# Nanobody design against a putative oxidoreductase

Target, a putative oxidoreductase: MKTSQNTVLITGGSAGIGFEIAKQLSAKNNHVIIIGRNQDRLDKAAAQLQNVTAIKADISNAEDVEALTAKVKKDFPQLNVVINNAGAASINDLLTTPNVFENAQTEMFTNYISVIRLNEKLLPVLQQQSEAAIVNVSSIVAFLPGKQTATYSATKAALHSYTISLRAALEDTKIKVFELMPPLVDTEFSAEIGGHNGIPASQVADEFVAGFETDNFEIRVGGTEPFYRLFLSNPDEALKALHQR

Starting nanobody, numbered sequentially along the chain: QVQLQESGGGLVQAGGSLRLSCAASERISSFPAMGWFRQGPGKEREFAAAISSSGRSTYYADSVKGRFTISRDNDKNTVYLQMNSLKPDDTAVYYCAAQGTVIIGDYDEEDDYQYWGQGTQVTVSS

The two are predicted to dock like this:
Amino acid sequence: MKTSQNTVLITGGSAGIGFEIAKQLSAKNNHVIIIGRNQDRLDKAAAQLQNVTAIKADISNAEDVEALTAKVKKDFPQLNVVINNAGAASINDLLTTPNVFENAQTEMFTNYISVIRLNEKLLPVLQQQSEAAIVNVSSIVAFLPGKQTATYSATKAALHSYTISLRAALEDTKIKVFELMPPLVDTEFSAEIGGHNGIPASQVADEFVAGFETDNFEIRVGGTEPFYRLFLSNPDEALKALHQR
Amino acid sequence: QVQLQESGGGLVQAGGSLRLSCAASERISSFPAMGWFRQGPGKEREFAAAISSSGRSTYYADSVKGRFTISRDNDKNTVYLQMNSLKPDDTAVYYCAAQGTVIIGDYDEEDDYQYWGQGTQVTVSS
Repeated sequence: MKTSQNTVLITGGSAGIGFEIAKQLSAKNNHVIIIGRNQDRLDKAAAQLQNVTAIKADISNAEDVEALTAKVKKDFPQLNVVINNAGAASINDLLTTPNVFENAQTEMFTNYISVIRLNEKLLPVLQQQSEAAIVNVSSIVAFLPGKQTATYSATKAALHSYTISLRAALEDTKIKVFELMPPLVDTEFSAEIGGHNGIPASQVADEFVAGFETDNFEIRVGGTEPFYRLFLSNPDEALKALHQR
Repeated sequence: QVQLQESGGGLVQAGGSLRLSCAASERISSFPAMGWFRQGPGKEREFAAAISSSGRSTYYADSVKGRFTISRDNDKNTVYLQMNSLKPDDTAVYYCAAQGTVIIGDYDEEDDYQYWGQGTQVTVSS
């Protein structure tokens, strides 16, 4: 996929992985639209970047998605890349944490259901472009689920499954479908699960751009790649190795 | 159900200090974040401060940054808000709140807090 002269929409673009991707793409002669729920965080993120438009929207809210997609069709008819990066997560001990059900509903709706809705609404715009992409940000936990993040891990497995089906469904179109699969990343969210031992979000963005340029449709960042290879050969050993870290 | 109970509110003179406490009915490490919101007379409820389950990440509204400090004590299942250099504009009902899930990057969004205390009144006299 070309890495310049795109119009790119990034959900969750005001922080973490989404911000670092926005930073690198905006520096490569792309117009980047960052989406987030918090206007102040969006404003601070946009002030650090060139060639960026910030739009406040909650992708889990149907009315916000209608307004967002209407604005995109009007103001950004050249939109050719959608990066589904926004997410929700909880730390659950399945034996003791109350309200795991409600946590799971929020996570599944944000990380999986909302991605389907946004892609469905934007697909007509992407189909008009000479070159287009959908990027879904999943995780190593899509195939090696975390003990503390069981419900979050399930959402990433669902997104992974959907992404495989989506890529197959769109293979005869001009729309390329990428999956970005980071390991543990040092972000505000991951601090609670040992994220200070994770890779920097800038490394995720670096490996994304490299894989995007070379049409690597399953971009397994850092440690995700060797764990994936181990998973293919011995899934029980891969799971034990991940849980011991 | 999760129960949050605030204490430590009261009357204080401008420039003074108060320490609010929020005791939880379960381990506070179970919440991705806990925080404090406040509602002044005739105003909408607004974010004041939040702390992550590890305590390594803290967040403050611009209006309280540098004057308020949020902290936690896991052994006592309690989150604290130390309020220094209090101003009459800090007069509000202060609510303790906890998230069951975090929307990545949104510690200051009221709608993302599922569990709420009943509130404690803080009054700052001139």

All structures and outcomes here are computed predictions, with no measured affinity behind them.

## The CDR3 loop

Round 1 makes the CDR3 swaps T101S and D108S, and the variant ranks lower than the starting nanobody. The pair removes a methyl group and a negative charge. Neither sequence has a reliable predicted pose, so contacts cannot explain the drop. The starting sequence remains the working design.

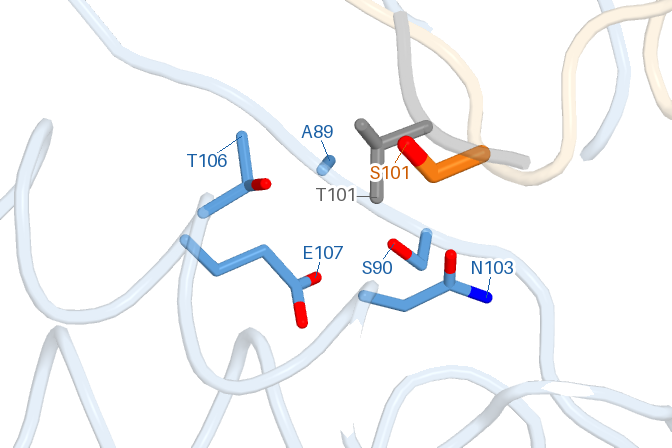
Binder swap T101S near target A89, N103 and T106, with the old side chain gray, the new one orange and target residues blue. These views use one predicted model apiece and draw its polar contacts as dashes; a bond that most other predictions lack is treated as absent in the text.

Round 2 tries I104Q and E109L, also in CDR3, and the modelled interaction gets much stronger. A well-defined pose appears where there was none. Binder Q104 lies against target R37 and A86 and forms a backbone-to-backbone hydrogen bond with target G87. Binder L109 also rests on R37, whose long side chain offers a nonpolar surface as well as a charge. These contacts plausibly anchor the loop, though the gain cannot be divided between the swaps. Both enter the working design.

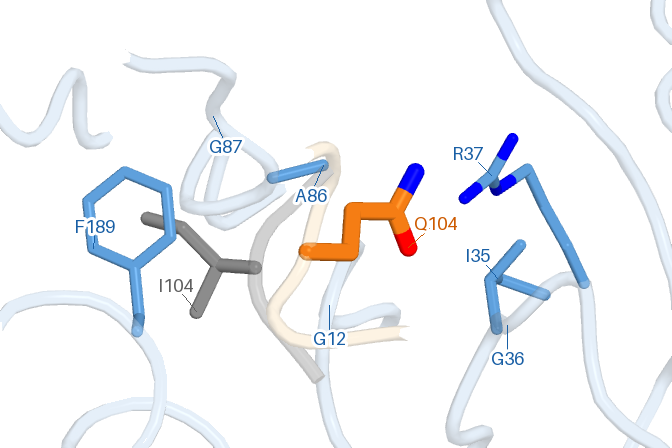
Binder swap I104Q beside target R37, A86 and G87.

## CDR2 and CDR3 at the target surface

In round 3, S53K in CDR2 and I103L in CDR3 send the design far lower in the ranking. Binder S53 had hydrogen-bonded to target E192, while binder I103 had bonded through its backbone to target R37 and nestled against R37, A88 and T106. The variant has no dependable pose. Lysine may be too long for the serine's place, or leucine's different branching may fit poorly. Neither swap is kept.

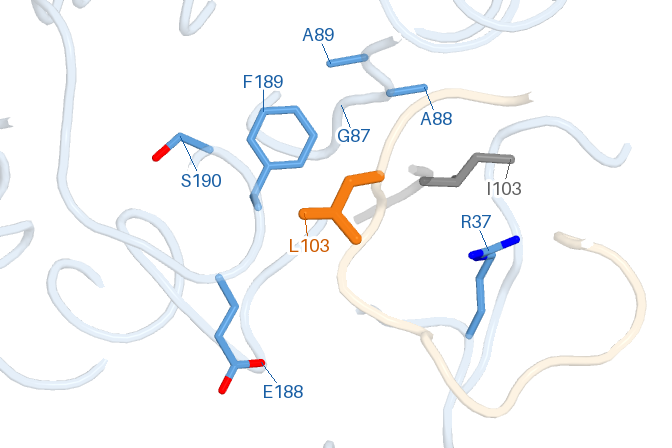
Binder swap I103L overlaid on the earlier design's pose, near target R37, G87 and A88.

With S52N in CDR2 and D106E in CDR3, round 4 gives a weaker modelled interaction. Binder S52 had packed against target E192 and hydrogen-bonded to it, whereas N52 only grazes target A191. Binder D106 had formed salt bridges with target R37 and R41. E106 keeps the R37 bridge but merely leans on R41, which suggests that side-chain length matters even when charge is preserved. Either loss could explain the drop, and both swaps are discarded.

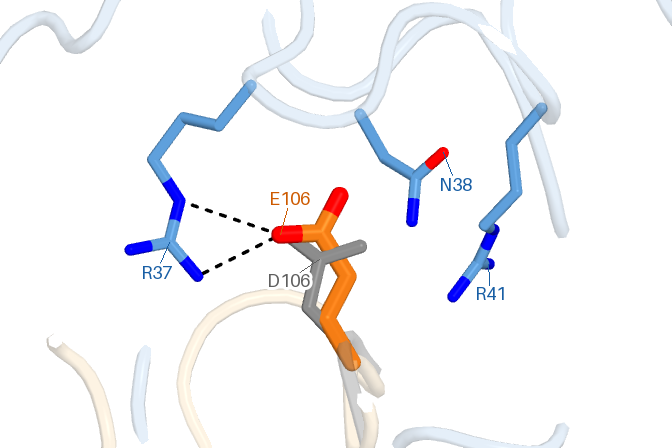
Binder swap D106E with target R37, N38 and R41.

Round 5 combines S54D in CDR2 with T101V in CDR3, and the result ranks higher. Binder T101 had sat against target A88, A89 and T106, with a hydrogen bond to target N103. Valine has nearly the same shape, with a methyl in place of the hydroxyl, and packs against all of them, which may suit a patch rich in methyl groups. Binder D54 gives up the serine's backbone hydrogen bond to target E192 and lightly brushes target A191 and H196, while binder S57 gains a hydrogen bond to H196. Either swap could be responsible, and both are carried forward.

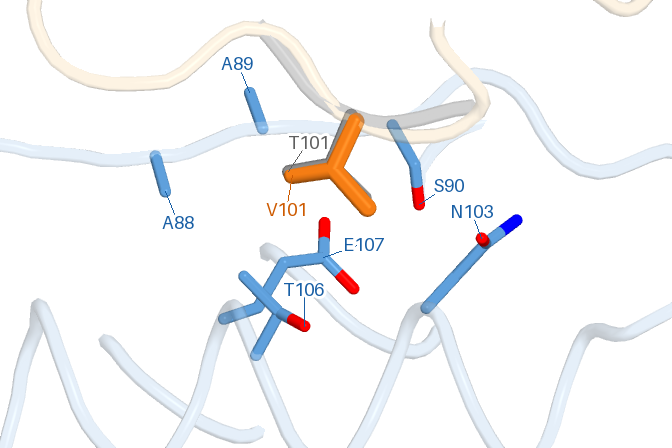
Binder swap T101V among target A88, A89, N103 and T106.

Round 6 tests Q104P alone in CDR3, and the modelled interaction weakens sharply. Binder Q104 had packed on target A86 and paired its backbone with target G87, but the proline variant cannot be placed with confidence. Proline lacks a backbone NH and restricts the chain's shape, so it probably disrupts that pairing. Q104 stays.

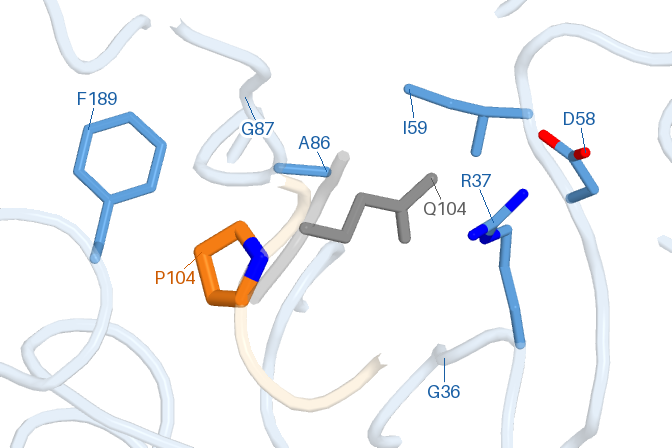
Binder swap Q104P near target R37, A86 and G87.

## CDR1 and target E192

Round 7 introduces A33L in CDR1, and the modelled interaction gets stronger. Binder A33 had hardly reached target E192, while the longer leucine packs against it. Around the swap, binder P32 trades its contact with E192 for target I91 and I193, binder Y59 gains a hydrogen bond to E192, and binder S57 loses its bond to target H196. Leucine seems to fill a gap and let the proline settle on a more hydrophobic surface. A33L joins the working design.

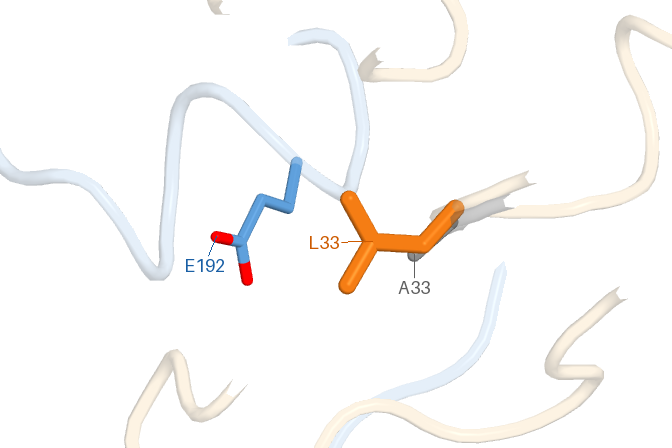
Binder swap A33L next to target E192.

## CDR3 around target R37 and R41

The CDR3 swaps of round 8, G105D and D112N, rank far lower. Binder D105 keeps the glycine's backbone hydrogen bond to target R41. Its side chain presses against target A15, E188 and F189 and bonds to the F189 backbone, but brings a negative charge close to that of E188. Binder N112 reduces a salt bridge with target R37 to a neutral hydrogen bond. Elsewhere, binder D106 loses its bridge to R41 and binder P32 leaves target I193. Poorer charge pairing is a plausible cause, and neither swap is adopted.

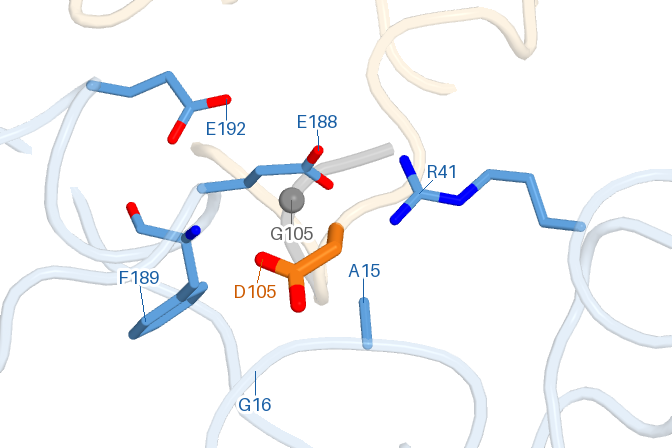
Binder swap G105D with target A15, R41, E188 and F189.

Round 9 brings V102H and D106T into CDR3, and the modelled interaction becomes much weaker. Binder H102 retains the valine's backbone pairing with target A89 but packs on target F189 instead of E192. Uncharged T106 still touches target R37, without the aspartate's salt bridges to R37 and R41. CDR1 also loosens, as binder R27 loses its hydrogen bond to target T96 and binder P32 comes off target I91 and I193. The lost charge and the bulkier ring could both contribute. The working design is unchanged.

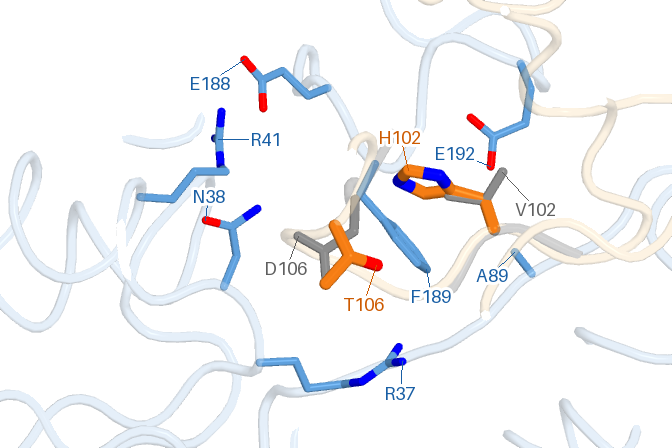
Binder swaps V102H and D106T with target R37, R41, A89, F189 and E192.

Pairing I103Q with G105D in round 10 leaves the design ranked much lower. Binder Q103 packs on target R37 and A88 as isoleucine did, but the backbone hydrogen bond to R37 is gone. Binder D105 again bonds to target R41 and the F189 backbone, with its charge near target E188. Binder Y107 gains a hydrogen bond to R41, while binder R27 and P32 lose target T96 and I193, respectively. Repulsion and a less secure loop may outweigh the new contacts. Both swaps are set aside.

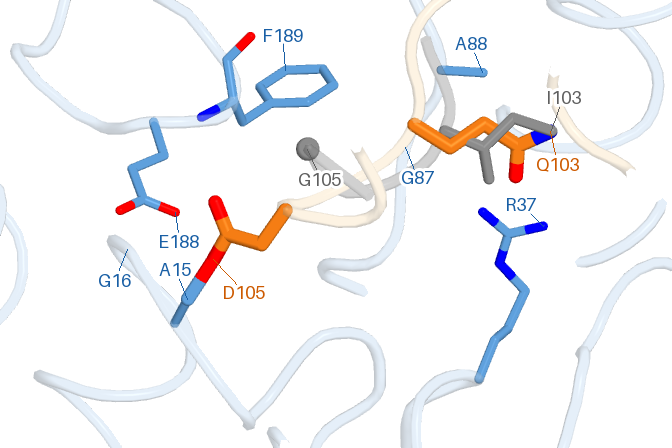
Binder swaps I103Q and G105D near target A15, R37, A88, E188 and F189.

Round 11 puts G100S together with G105D in CDR3, and the modelled interaction gets weaker. Binder G100 had only skimmed target A89, S90, I91 and N103, and serine adds a hydrogen bond to N103. Binder D105 keeps the backbone bond to target R41 and sits against target A15 and F189, this time without evident repulsion from E188. However, binder R27 loses target T96, and binder P32 loses target I91 and I193. The added side chains may shift the nanobody at CDR1's expense. Both glycines are retained.

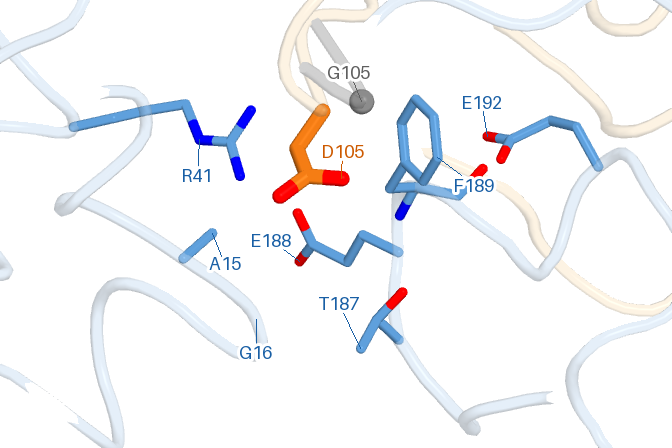
Binder swap G105D among target A15, R41, E188 and F189.

In round 12, I103D and D106Y in CDR3 produce a far lower ranking. Binder D103 keeps isoleucine's contacts with target R37 and A88 and adds a salt bridge to R37. Binder Y106 exchanges the aspartate's salt bridges for packing on target R37, N38 and R41 and a hydrogen bond to the R37 backbone. Binder D108 switches from target N38 to a salt bridge with R41, and binder P32 again leaves target I193. The contacts do not readily explain so large a fall, although partly burying a charge at position 103 could be costly. Neither swap goes forward.

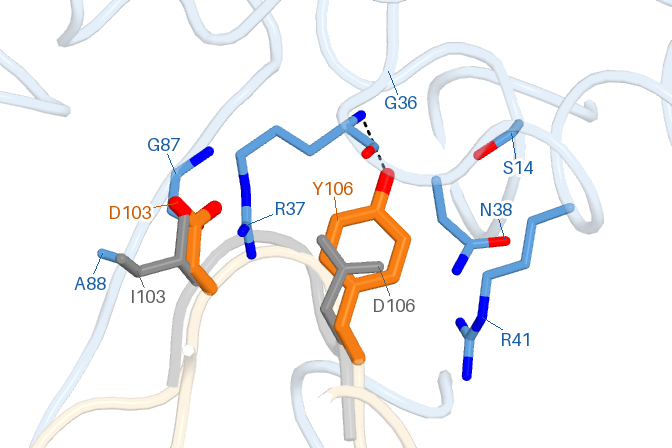
Binder swaps I103D and D106Y with target R37, N38, R41 and A88.

Round 13 makes G105D by itself, and the variant ranks lower. The backbone bond to target R41 survives, and the aspartate packs on target A15, E188 and F189 and bonds to the F189 backbone. Binder P32 moves from target I193 to E192. This isolates G105D as unfavorable despite its extra contacts, perhaps because a charged side chain fits poorly where glycine had none. The steeper falls in rounds 8 and 10 suggest that D112N and I103Q add costs of their own, at least alongside it. G105 stays.

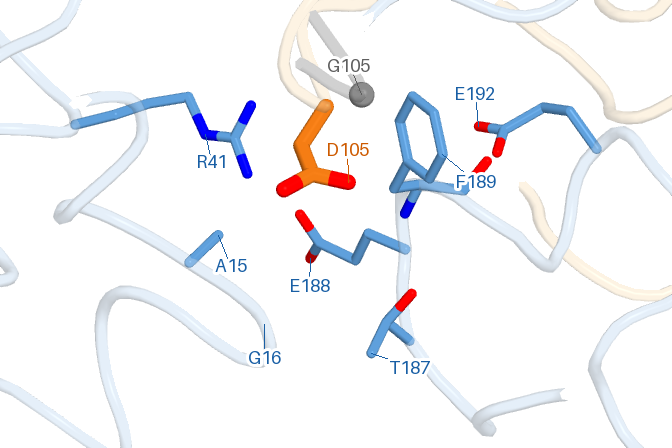
Binder swap G105D, made alone, beside target A15, R41, E188 and F189.

## The edges of CDR2 and CDR3

Round 14 applies S52K in CDR2 and D108N in CDR3, and the modelled interaction is greatly weakened. Binder S52 by now makes only glancing contact with target A191 and E192, and lysine does the same, forming no salt bridge. Binder N108 keeps the aspartate's hydrogen bond to target N38. Local contacts therefore explain little. The visible losses lie in CDR1, where binder R27 releases target T96 and binder P32 releases target I91 and I193. Both swaps are dropped.

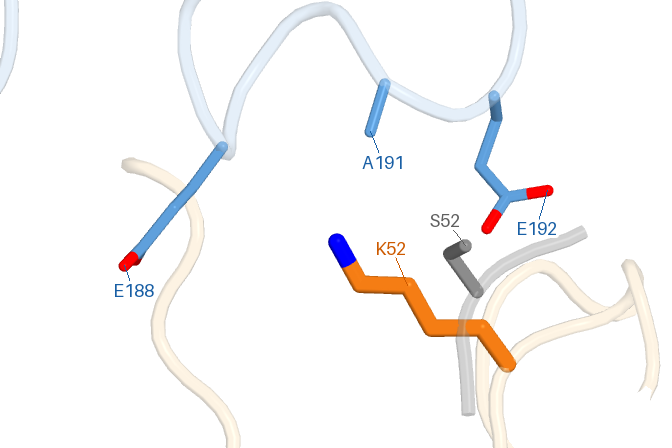
Binder swap S52K near target E188, A191 and E192.

## What this target wants

The best design comes from round 7 and carries A33L, S54D, T101V, I104Q and E109L. It ranks far higher than the start and has a confidently predicted interface.

Its sequence: QVQLQESGGGLVQAGGSLRLSCAASERISSFPLMGWFRQGPGKEREFAAAISSDGRSTYYADSVKGRFTISRDNDKNTVYLQMNSLKPDDTAVYYCAAQGVVIQGDYDLEDDYQYWGQGTQVTVSS

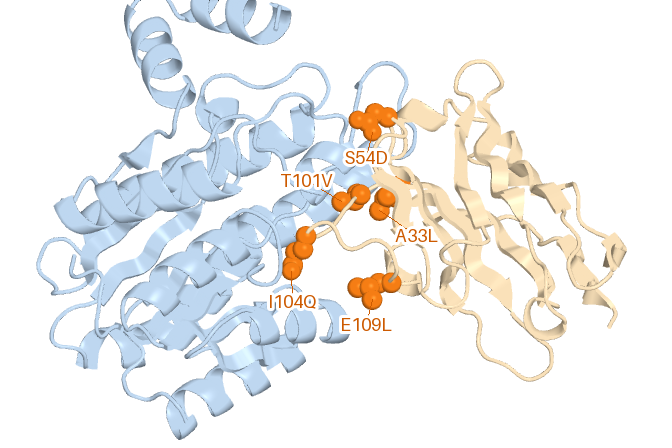
The whole final complex, with the target pale blue, the binder pale orange and side chains that differ from the start as orange spheres.

The predictions favor a CDR3 held by its backbone, with binder V102 paired to target A89, Q104 to G87, I103 to R37 and G105 to R41. They favor compact hydrophobic side chains at binder positions 101 to 103, glutamine at 104 and glycine at 105. Around the target's arginines, the preferred arrangement has binder D106 bridging R37 and R41, and binder D112 and L109 adding charge and packing at R37. Binder D108 bonds to target N38 nearby.

In CDR1, the models favor leucine at binder position 33 against target E192, with binder P32 on target I91 and I193 and binder R27 bonded to target T96. The P32 contact with I193 disappears in every variant after round 7, and all of them rank lower. CDR2 contributes mostly polar contacts: binder S53 bonds to the backbone of target E192 and G194, binder D54 and R56 to target H196, and binder Y59 to E192.

The clearest things to avoid, according to the predictions, are proline at binder position 104 and aspartate at 105. Larger residues at 52 or 53, replacements for I103 or D106, and loss of the charge at 108 or 112 also appear only in lower-ranked designs, but always with a second swap, so their individual effects remain uncertain.